# Nanobody substitutions against an Enterococcus PRD domain-containing protein

Target sequence: MIEKKLDILKESNVITEETKQFVLSVSKYLMEKQVIDSEEHLDMFLTHLAMADARQKKNEPVAGMDEMILSQIQNDEKLDQSKELWKELSQYSSTEFSADERWFVYMHIINILNKEN

Starting nanobody (VHH): EVQLLESGGGEVQPGGSLRLSCAASGFTLSSYAMSWYRQAPGKQREWVSVITENGFKDYAESVKGRFTISRDNAKNTLYLQMSSLRAEDTAVYYCAKDPRYSSAWYGLYPDYWGQGTLVTVKP

Structure prediction before any mutation:
């Protein structure tokens, strides 16, 4: 499912093979560690990660998260857990995500963790 | 004032087609990621499809190949073409706007919603 989508994005020159392999590694990690049981709920997150990795490679910045939303995330009890998870996942990427990208990653992970409860 | 008005819902037989519209005012629709969501009776609202400001389109797996999202920038209107409709597609359909000009992280936290339009696919 996700691999077919990544192939379409690669064939359309939206992402590189390197980005595809990063996202597949993240998908495998999350499923093996039982962080999430549903590939469907992961689909949006993995698609966003592919796009974000491609932006890092192209040196294309993203606009930062809205201040009110950022404040909510900064107070979320699962923020530290999301940062620790991202620390593990980011090892599969050859790029460093900007701070602005990372806050969206944390929000996404928090949402994933809440749905698995 | 941002407003989103859905229309085009109705009753349809299985296998039929409908086209939903979402007229936007108070903002330039093409500057934002725009999504369709739906909510079946007794269920949580679920994401259906997105079109981003760059024209990227994505779909929930349950509707992929049957639904097509599009927009008309001159009319500031979002569309959802639905075909091969099934009973499980019965829901109130909502359009939603992301809060940002850059919608790289679409569908994560919409800030405005329409009132919804009912689609009923007869069993």

The site on this PRD domain-containing protein is mostly helical. The nanobody's CDR3 loop meets target His48, Phe104, Met107 and their neighbours, while CDR2 reaches target Lys5 and Met51, and framework Trp47 rests on target Met44. Numbering is sequential along each chain, not by an antibody scheme.

All structures and binding effects here come from computation, not measurement. Each round alters the template, meaning the best design so far.

## Round 1: F56I+Y106D

Predicted binding under F56I+Y106D is impaired. In the template, binder Phe56 lies against target Met51 and binder Tyr106 against target His48. The variant cannot be placed reliably, but trading two rings for smaller groups, one charged, plausibly costs packing.

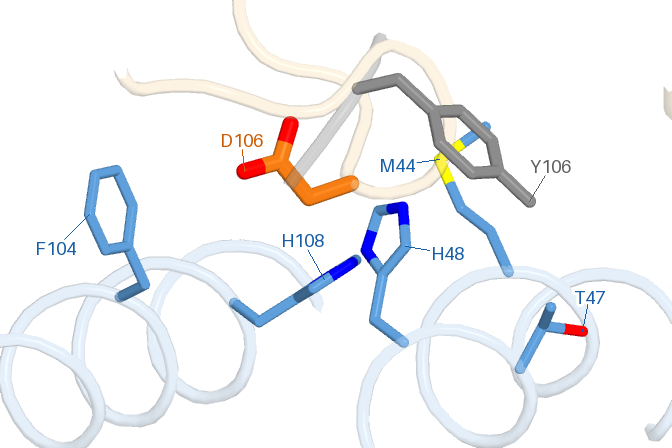
Y106D on the template's pose, with the old side chain gray, the new one orange, and target residues including Thr47 and His48 blue. Throughout, dashed lines are the polar contacts of just the one model drawn; the text follows the consensus of the predictions, so the two can differ.

## Round 2: R100N+Y106W

R100N+Y106W outperforms the template in the predictions, and both substitutions carry forward. Binder Trp106 keeps tyrosine's packing and backbone hydrogen bond with target His48 and adds target Thr47 and Met51. Binder position 100 has no lasting contact before or after, so the broader ring is the likelier cause, though it is not tested alone.

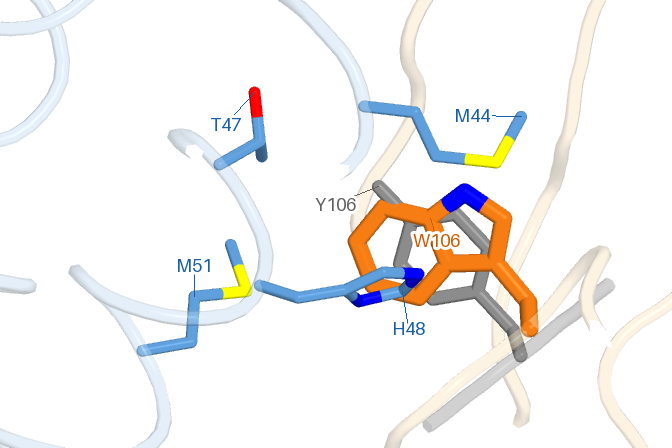
Y106W with target Met44, Thr47, His48 and Met51.

## Round 3: Y101R+Y109G

The modelled grip of Y101R+Y109G loosens. Both binder tyrosines lean on target Ile69, and Tyr101 also meets target Asp66. Neither replacement holds a contact, which suggests that uncovering this patch is costly.

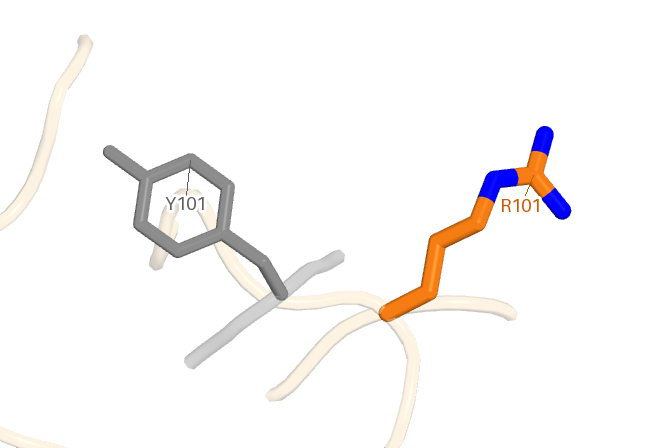
Y101R, with the template laid onto the new pose and no target residue close enough to draw.

## Round 4: A104T+Y109L

Computed binding under A104T+Y109L is severely impaired, and no dependable pose emerges. Binder Ala104 grazes target His48, Arg55 and Val62, where branched threonine may not fit. Leucine may also cover target Ile69 less well than binder Tyr109 does.

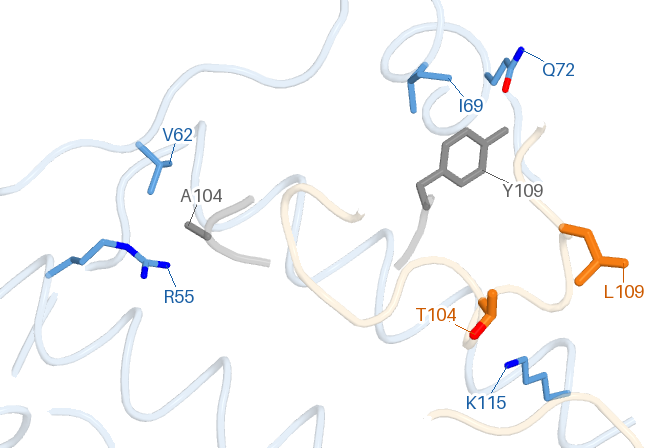
A104T+Y109L on the template's pose, near target Arg55, Val62 and Ile69.

## Round 5: F56I+G107Y

F56I+G107Y is predicted to fall far short of the template. Binder Phe56 covers target Leu9 and Met51, while binder Gly107 just brushes target Met44. The new geometry is uncertain, but the pair could remove a useful ring and add an obstructive one.

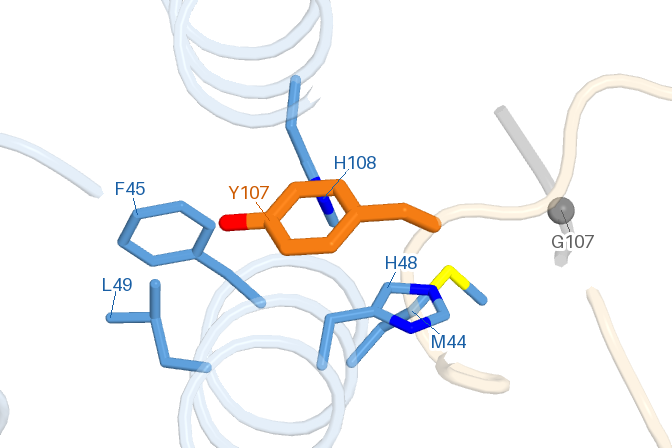
G107Y on the template's pose, near target Met44, Phe45 and His48.

## Round 6: A104I+Y109A

The predicted grip of A104I+Y109A loosens sharply, leaving its placement unclear. Isoleucine may crowd target Arg55 and Val62, which binder Ala104 only skims, and alanine is probably too short to replace binder Tyr109 against target Ile69.

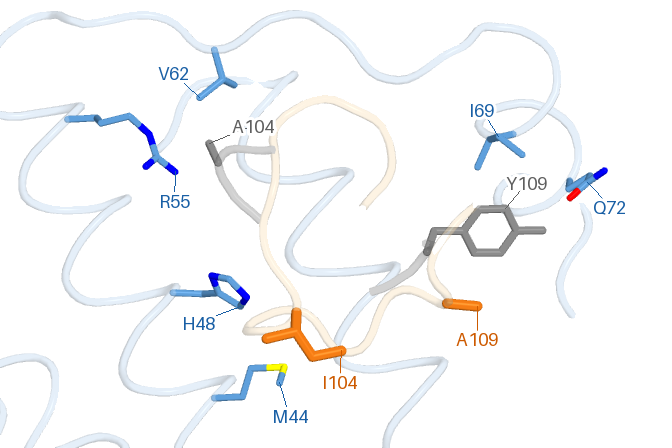
A104I+Y109A on the template's pose, near target Arg55, Val62 and Ile69.

## Round 7: D58G+A104V

Binding under D58G+A104V is expected to be much weaker. Glycine removes the carboxylate through which binder Asp58 forms a salt bridge with target Lys5, and valine adds branching at binder position 104. Without a trustworthy pose, either remains a possible cause.

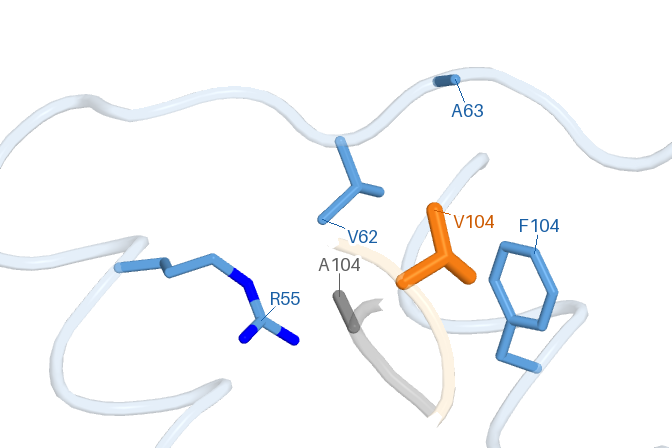
A104V on the template's pose, near target Arg55, Val62 and Ala63.

## Round 8: L108Y+Y109W

L108Y+Y109W greatly underperforms the template in the predictions. Binder Leu108 nestles against target Met107 and His108, with a backbone hydrogen bond to target Asn111. Enlarging both it and binder Tyr109, which meets target Ile69, may overfill this stretch, although the new contacts are unresolved.

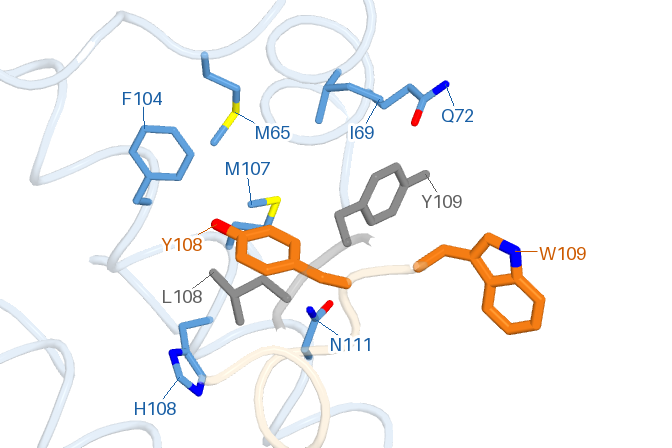
L108Y+Y109W on the template's pose, near target Ile69, Met107 and His108.

## Round 9: F56P+L108Y

The computed grip of F56P+L108Y is far looser, with no convincing pose. Proline constrains the CDR2 backbone and removes the ring covering target Leu9 and Met51. Tyrosine may again be too large for leucine's place beside target Met107.

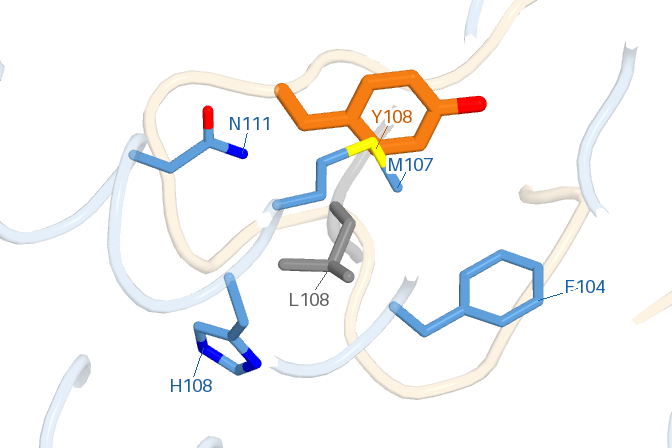
L108Y on the template's pose, near target Met107, His108 and Asn111.

## Round 10: W105Y+W106F

Predicted binding under W105Y+W106F is heavily impaired. Binder Trp105 sits among target His48, Ala52, Phe104 and Val105 and hydrogen-bonds to target Glu101. The variant has no settled placement, and its smaller rings probably cannot fill the space of two tryptophans.

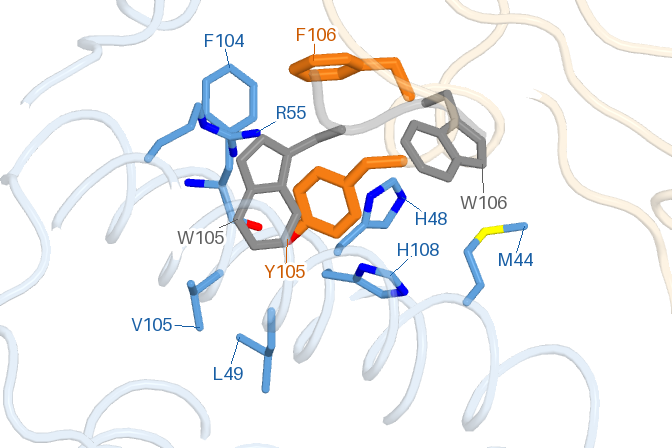
W105Y+W106F on the template's pose, near target His48, Phe104 and Val105.

## Round 11: W106N+L108T

W106N+L108T ranks far below the template in predicted binding and cannot be positioned with confidence. Small polar side chains replace binder Trp106 and Leu108, presumably giving up nonpolar contact around target His48, Met51 and Met107.

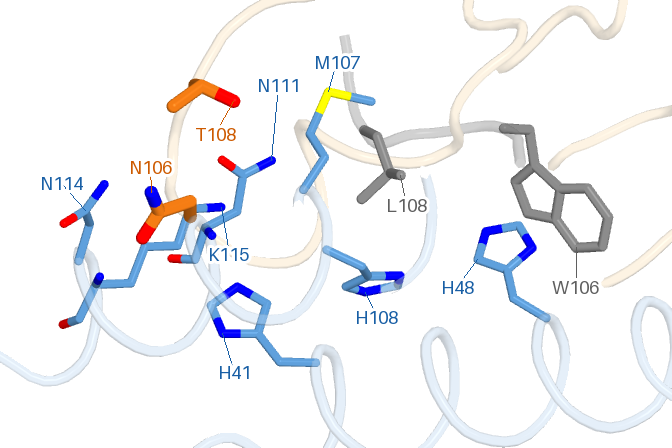
W106N+L108T on the template's pose, near target His48, Met107 and His108.

## Round 12: Y101F+S102T

The modelled grip of Y101F+S102T loosens greatly. Binder Tyr101, against target Asp66 and Ile69, loses a hydroxyl, and binder Ser102, against target Phe104, gains a methyl. No reliable pose results, and the old contacts do not explain so large a loss.

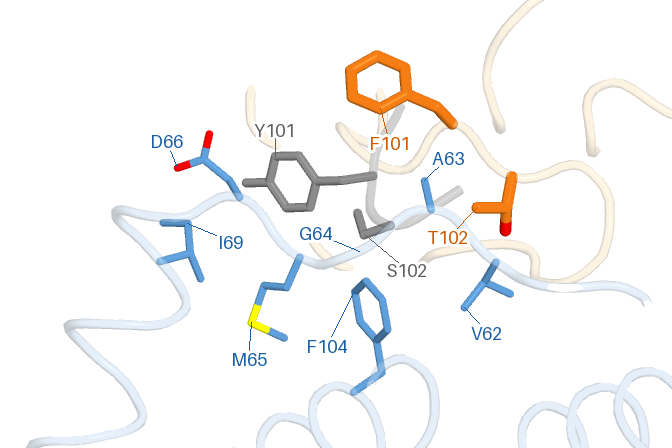
Y101F+S102T on the template's pose, near target Asp66, Ile69 and Phe104.

## Round 13: D58Y+G107H

Computed binding under D58Y+G107H is much poorer, and the arrangement is uncertain. Tyrosine cannot keep the salt bridge to target Lys5, and histidine may lack room where binder Gly107 approaches target Met44.

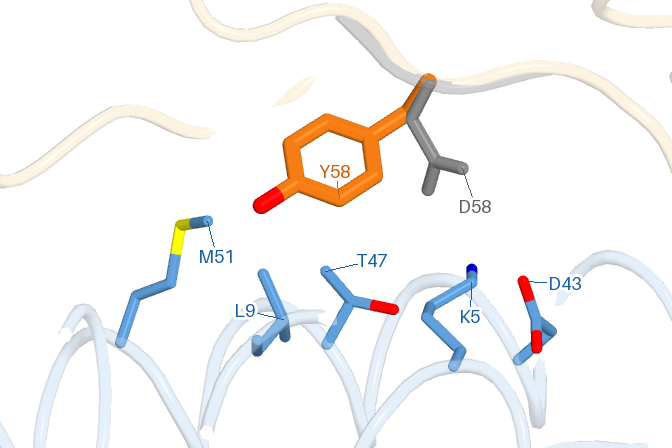
D58Y on the template's pose, near target Lys5, Leu9 and Asp43.

## Round 14: W105P+W106S

W105P+W106S is predicted to trail the template by a wide margin. Both binder rings around target His48 disappear, along with the hydrogen-bond donor to target Glu101. Proline may distort the loop too, but there is no dependable structure to confirm it.

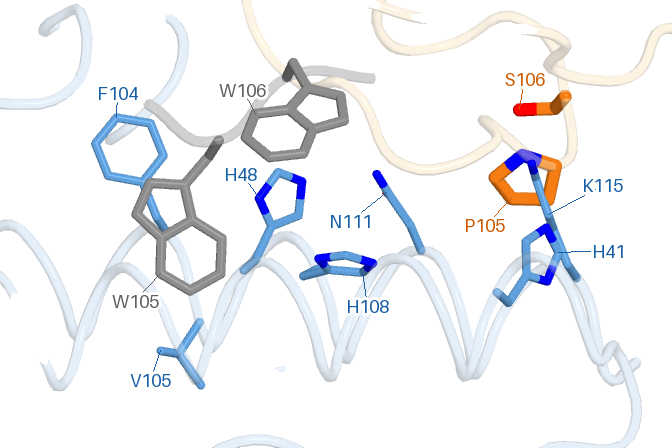
W105P+W106S on the template's pose, near target His48, Phe104 and Val105.

## Round 15: D58L+A104I

The expected grip of D58L+A104I slackens sharply, with no clear pose. Leucine removes a like charge near target Asp43, but also the salt bridge to target Lys5. Any relief seems outweighed by that loss, by bulk at binder position 104, or by both.

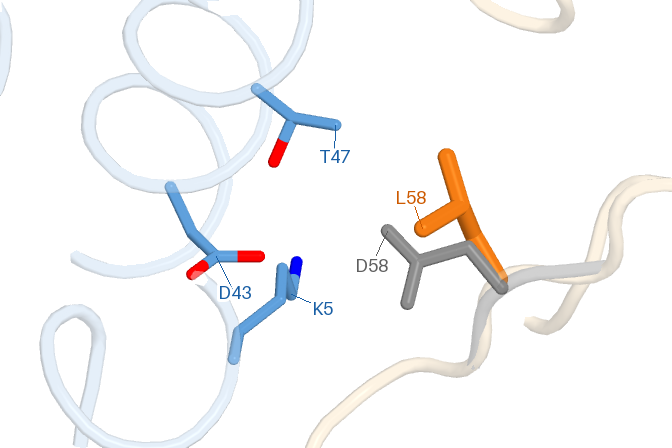
D58L on the template's pose, near target Lys5, Asp43 and Thr47.

## Round 16: W105H+L108H

Modelled binding under W105H+L108H is severely impaired, and the new contacts cannot be assigned. Histidine is more polar than either binder residue it replaces, so it probably suits target Phe104, Val105 and Met107 poorly.

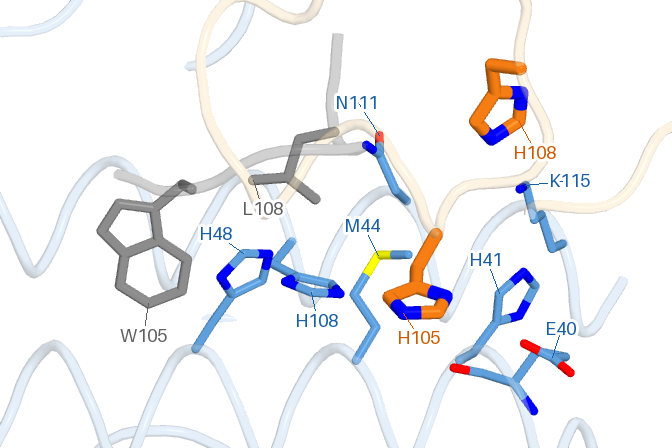
W105H+L108H on the template's pose, near target His48, His108 and Asn111.

## Round 17: N100R+Y101K

N100R+Y101K far outperforms the template in the predictions and becomes the new template. The restored binder Arg100, like asparagine, has no persistent contact. Binder Lys101 lies against target Ala63, whereas tyrosine met target Asp66 and Ile69. Added positive charge may suit this acidic target, but neither residue shows a salt bridge, and arginine at 101 fared worse alongside Y109G. The contacts do not explain the size of the gain, and neither substitution can take sole credit.

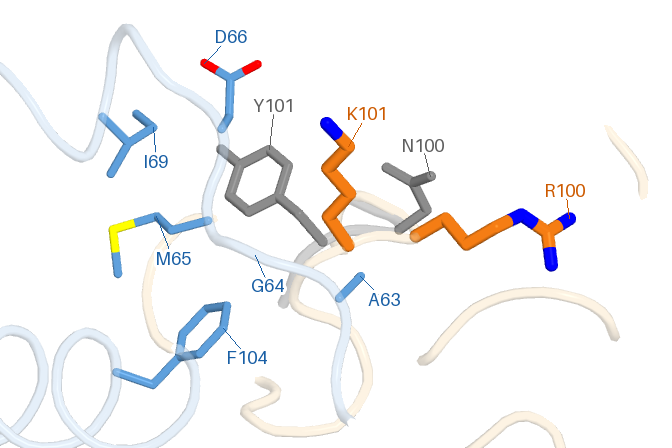
N100R+Y101K with target Ala63, Gly64, Asp66 and Ile69.

## Round 18: D58Y+W105A

The predicted grip of D58Y+W105A loosens drastically. Its placement is doubtful, but it lacks both the charge that pairs with target Lys5 and the ring lodged among target His48, Ala52, Phe104 and Val105. Both losses probably contribute.

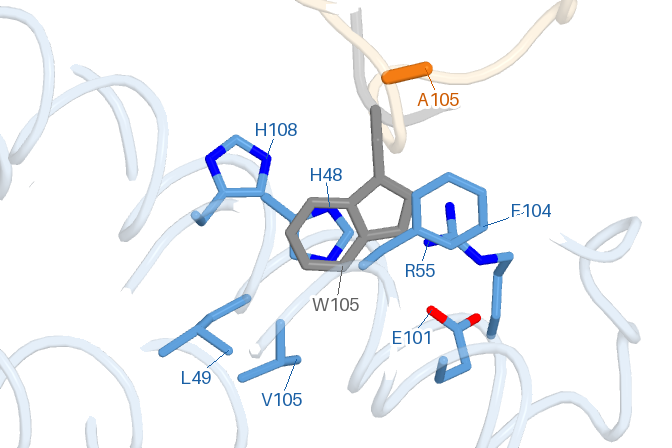
W105A with target His48, Glu101, Phe104 and Val105.

## Round 19: K57T+W105Y

Computed binding under K57T+W105Y is greatly impaired, and no credible pose appears. Binder Lys57 has no stable target contact, so the likelier explanation is that tyrosine cannot reproduce binder Trp105's packing and its hydrogen bond to target Glu101. An effect of K57T is not excluded.

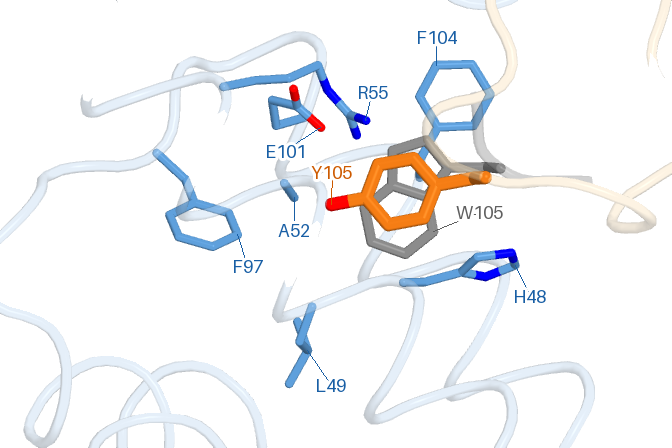
W105Y on the template's pose, near target His48, Ala52, Glu101 and Phe104.

## Overall best: Y101K+Y106W

The round 17 design is the best of the series: EVQLLESGGGEVQPGGSLRLSCAASGFTLSSYAMSWYRQAPGKQREWVSVITENGFKDYAESVKGRFTISRDNAKNTLYLQMSSLRAEDTAVYYCAKDPRKSSAWWGLYPDYWGQGTLVTVKP

With Arg100 restored, it differs from the start only by Y101K+Y106W. Its predicted binding is far better than the start's, and confidence in its modelled interface is moderate.

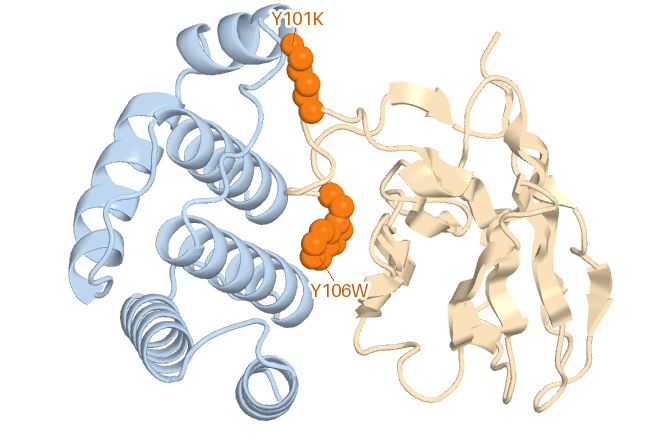
The whole final complex, with the target pale blue, the binder pale orange and the Y101K+Y106W side chains as orange spheres.

## What this target wants from a binder

The predictions favor a large, mostly nonpolar CDR3 surface. Binder Trp105 fills the patch around target His48 and Phe104 while hydrogen-bonding to target Glu101, and binder Trp106 covers target Thr47 and His48. Binder Leu108 and Tyr109 extend the packing to target Met107, His108 and Ile69. Lysine is favored at binder position 101, next to Arg100. In CDR2, the preferred residues are aromatic Phe56, over target Leu9 and Met51, and acidic Asp58, opposite target Lys5.

The predictions disfavor shrinking either CDR3 tryptophan, replacing binder Leu108 with a polar or aromatic residue, changing binder Phe56 or Tyr109, and removing the charge of binder Asp58. Binder Ala104 and Gly107 appear best kept small: they touch the target only lightly, yet every variant enlarging one ranks far lower. All substitutions come in pairs, so these preferences for single positions remain inferences.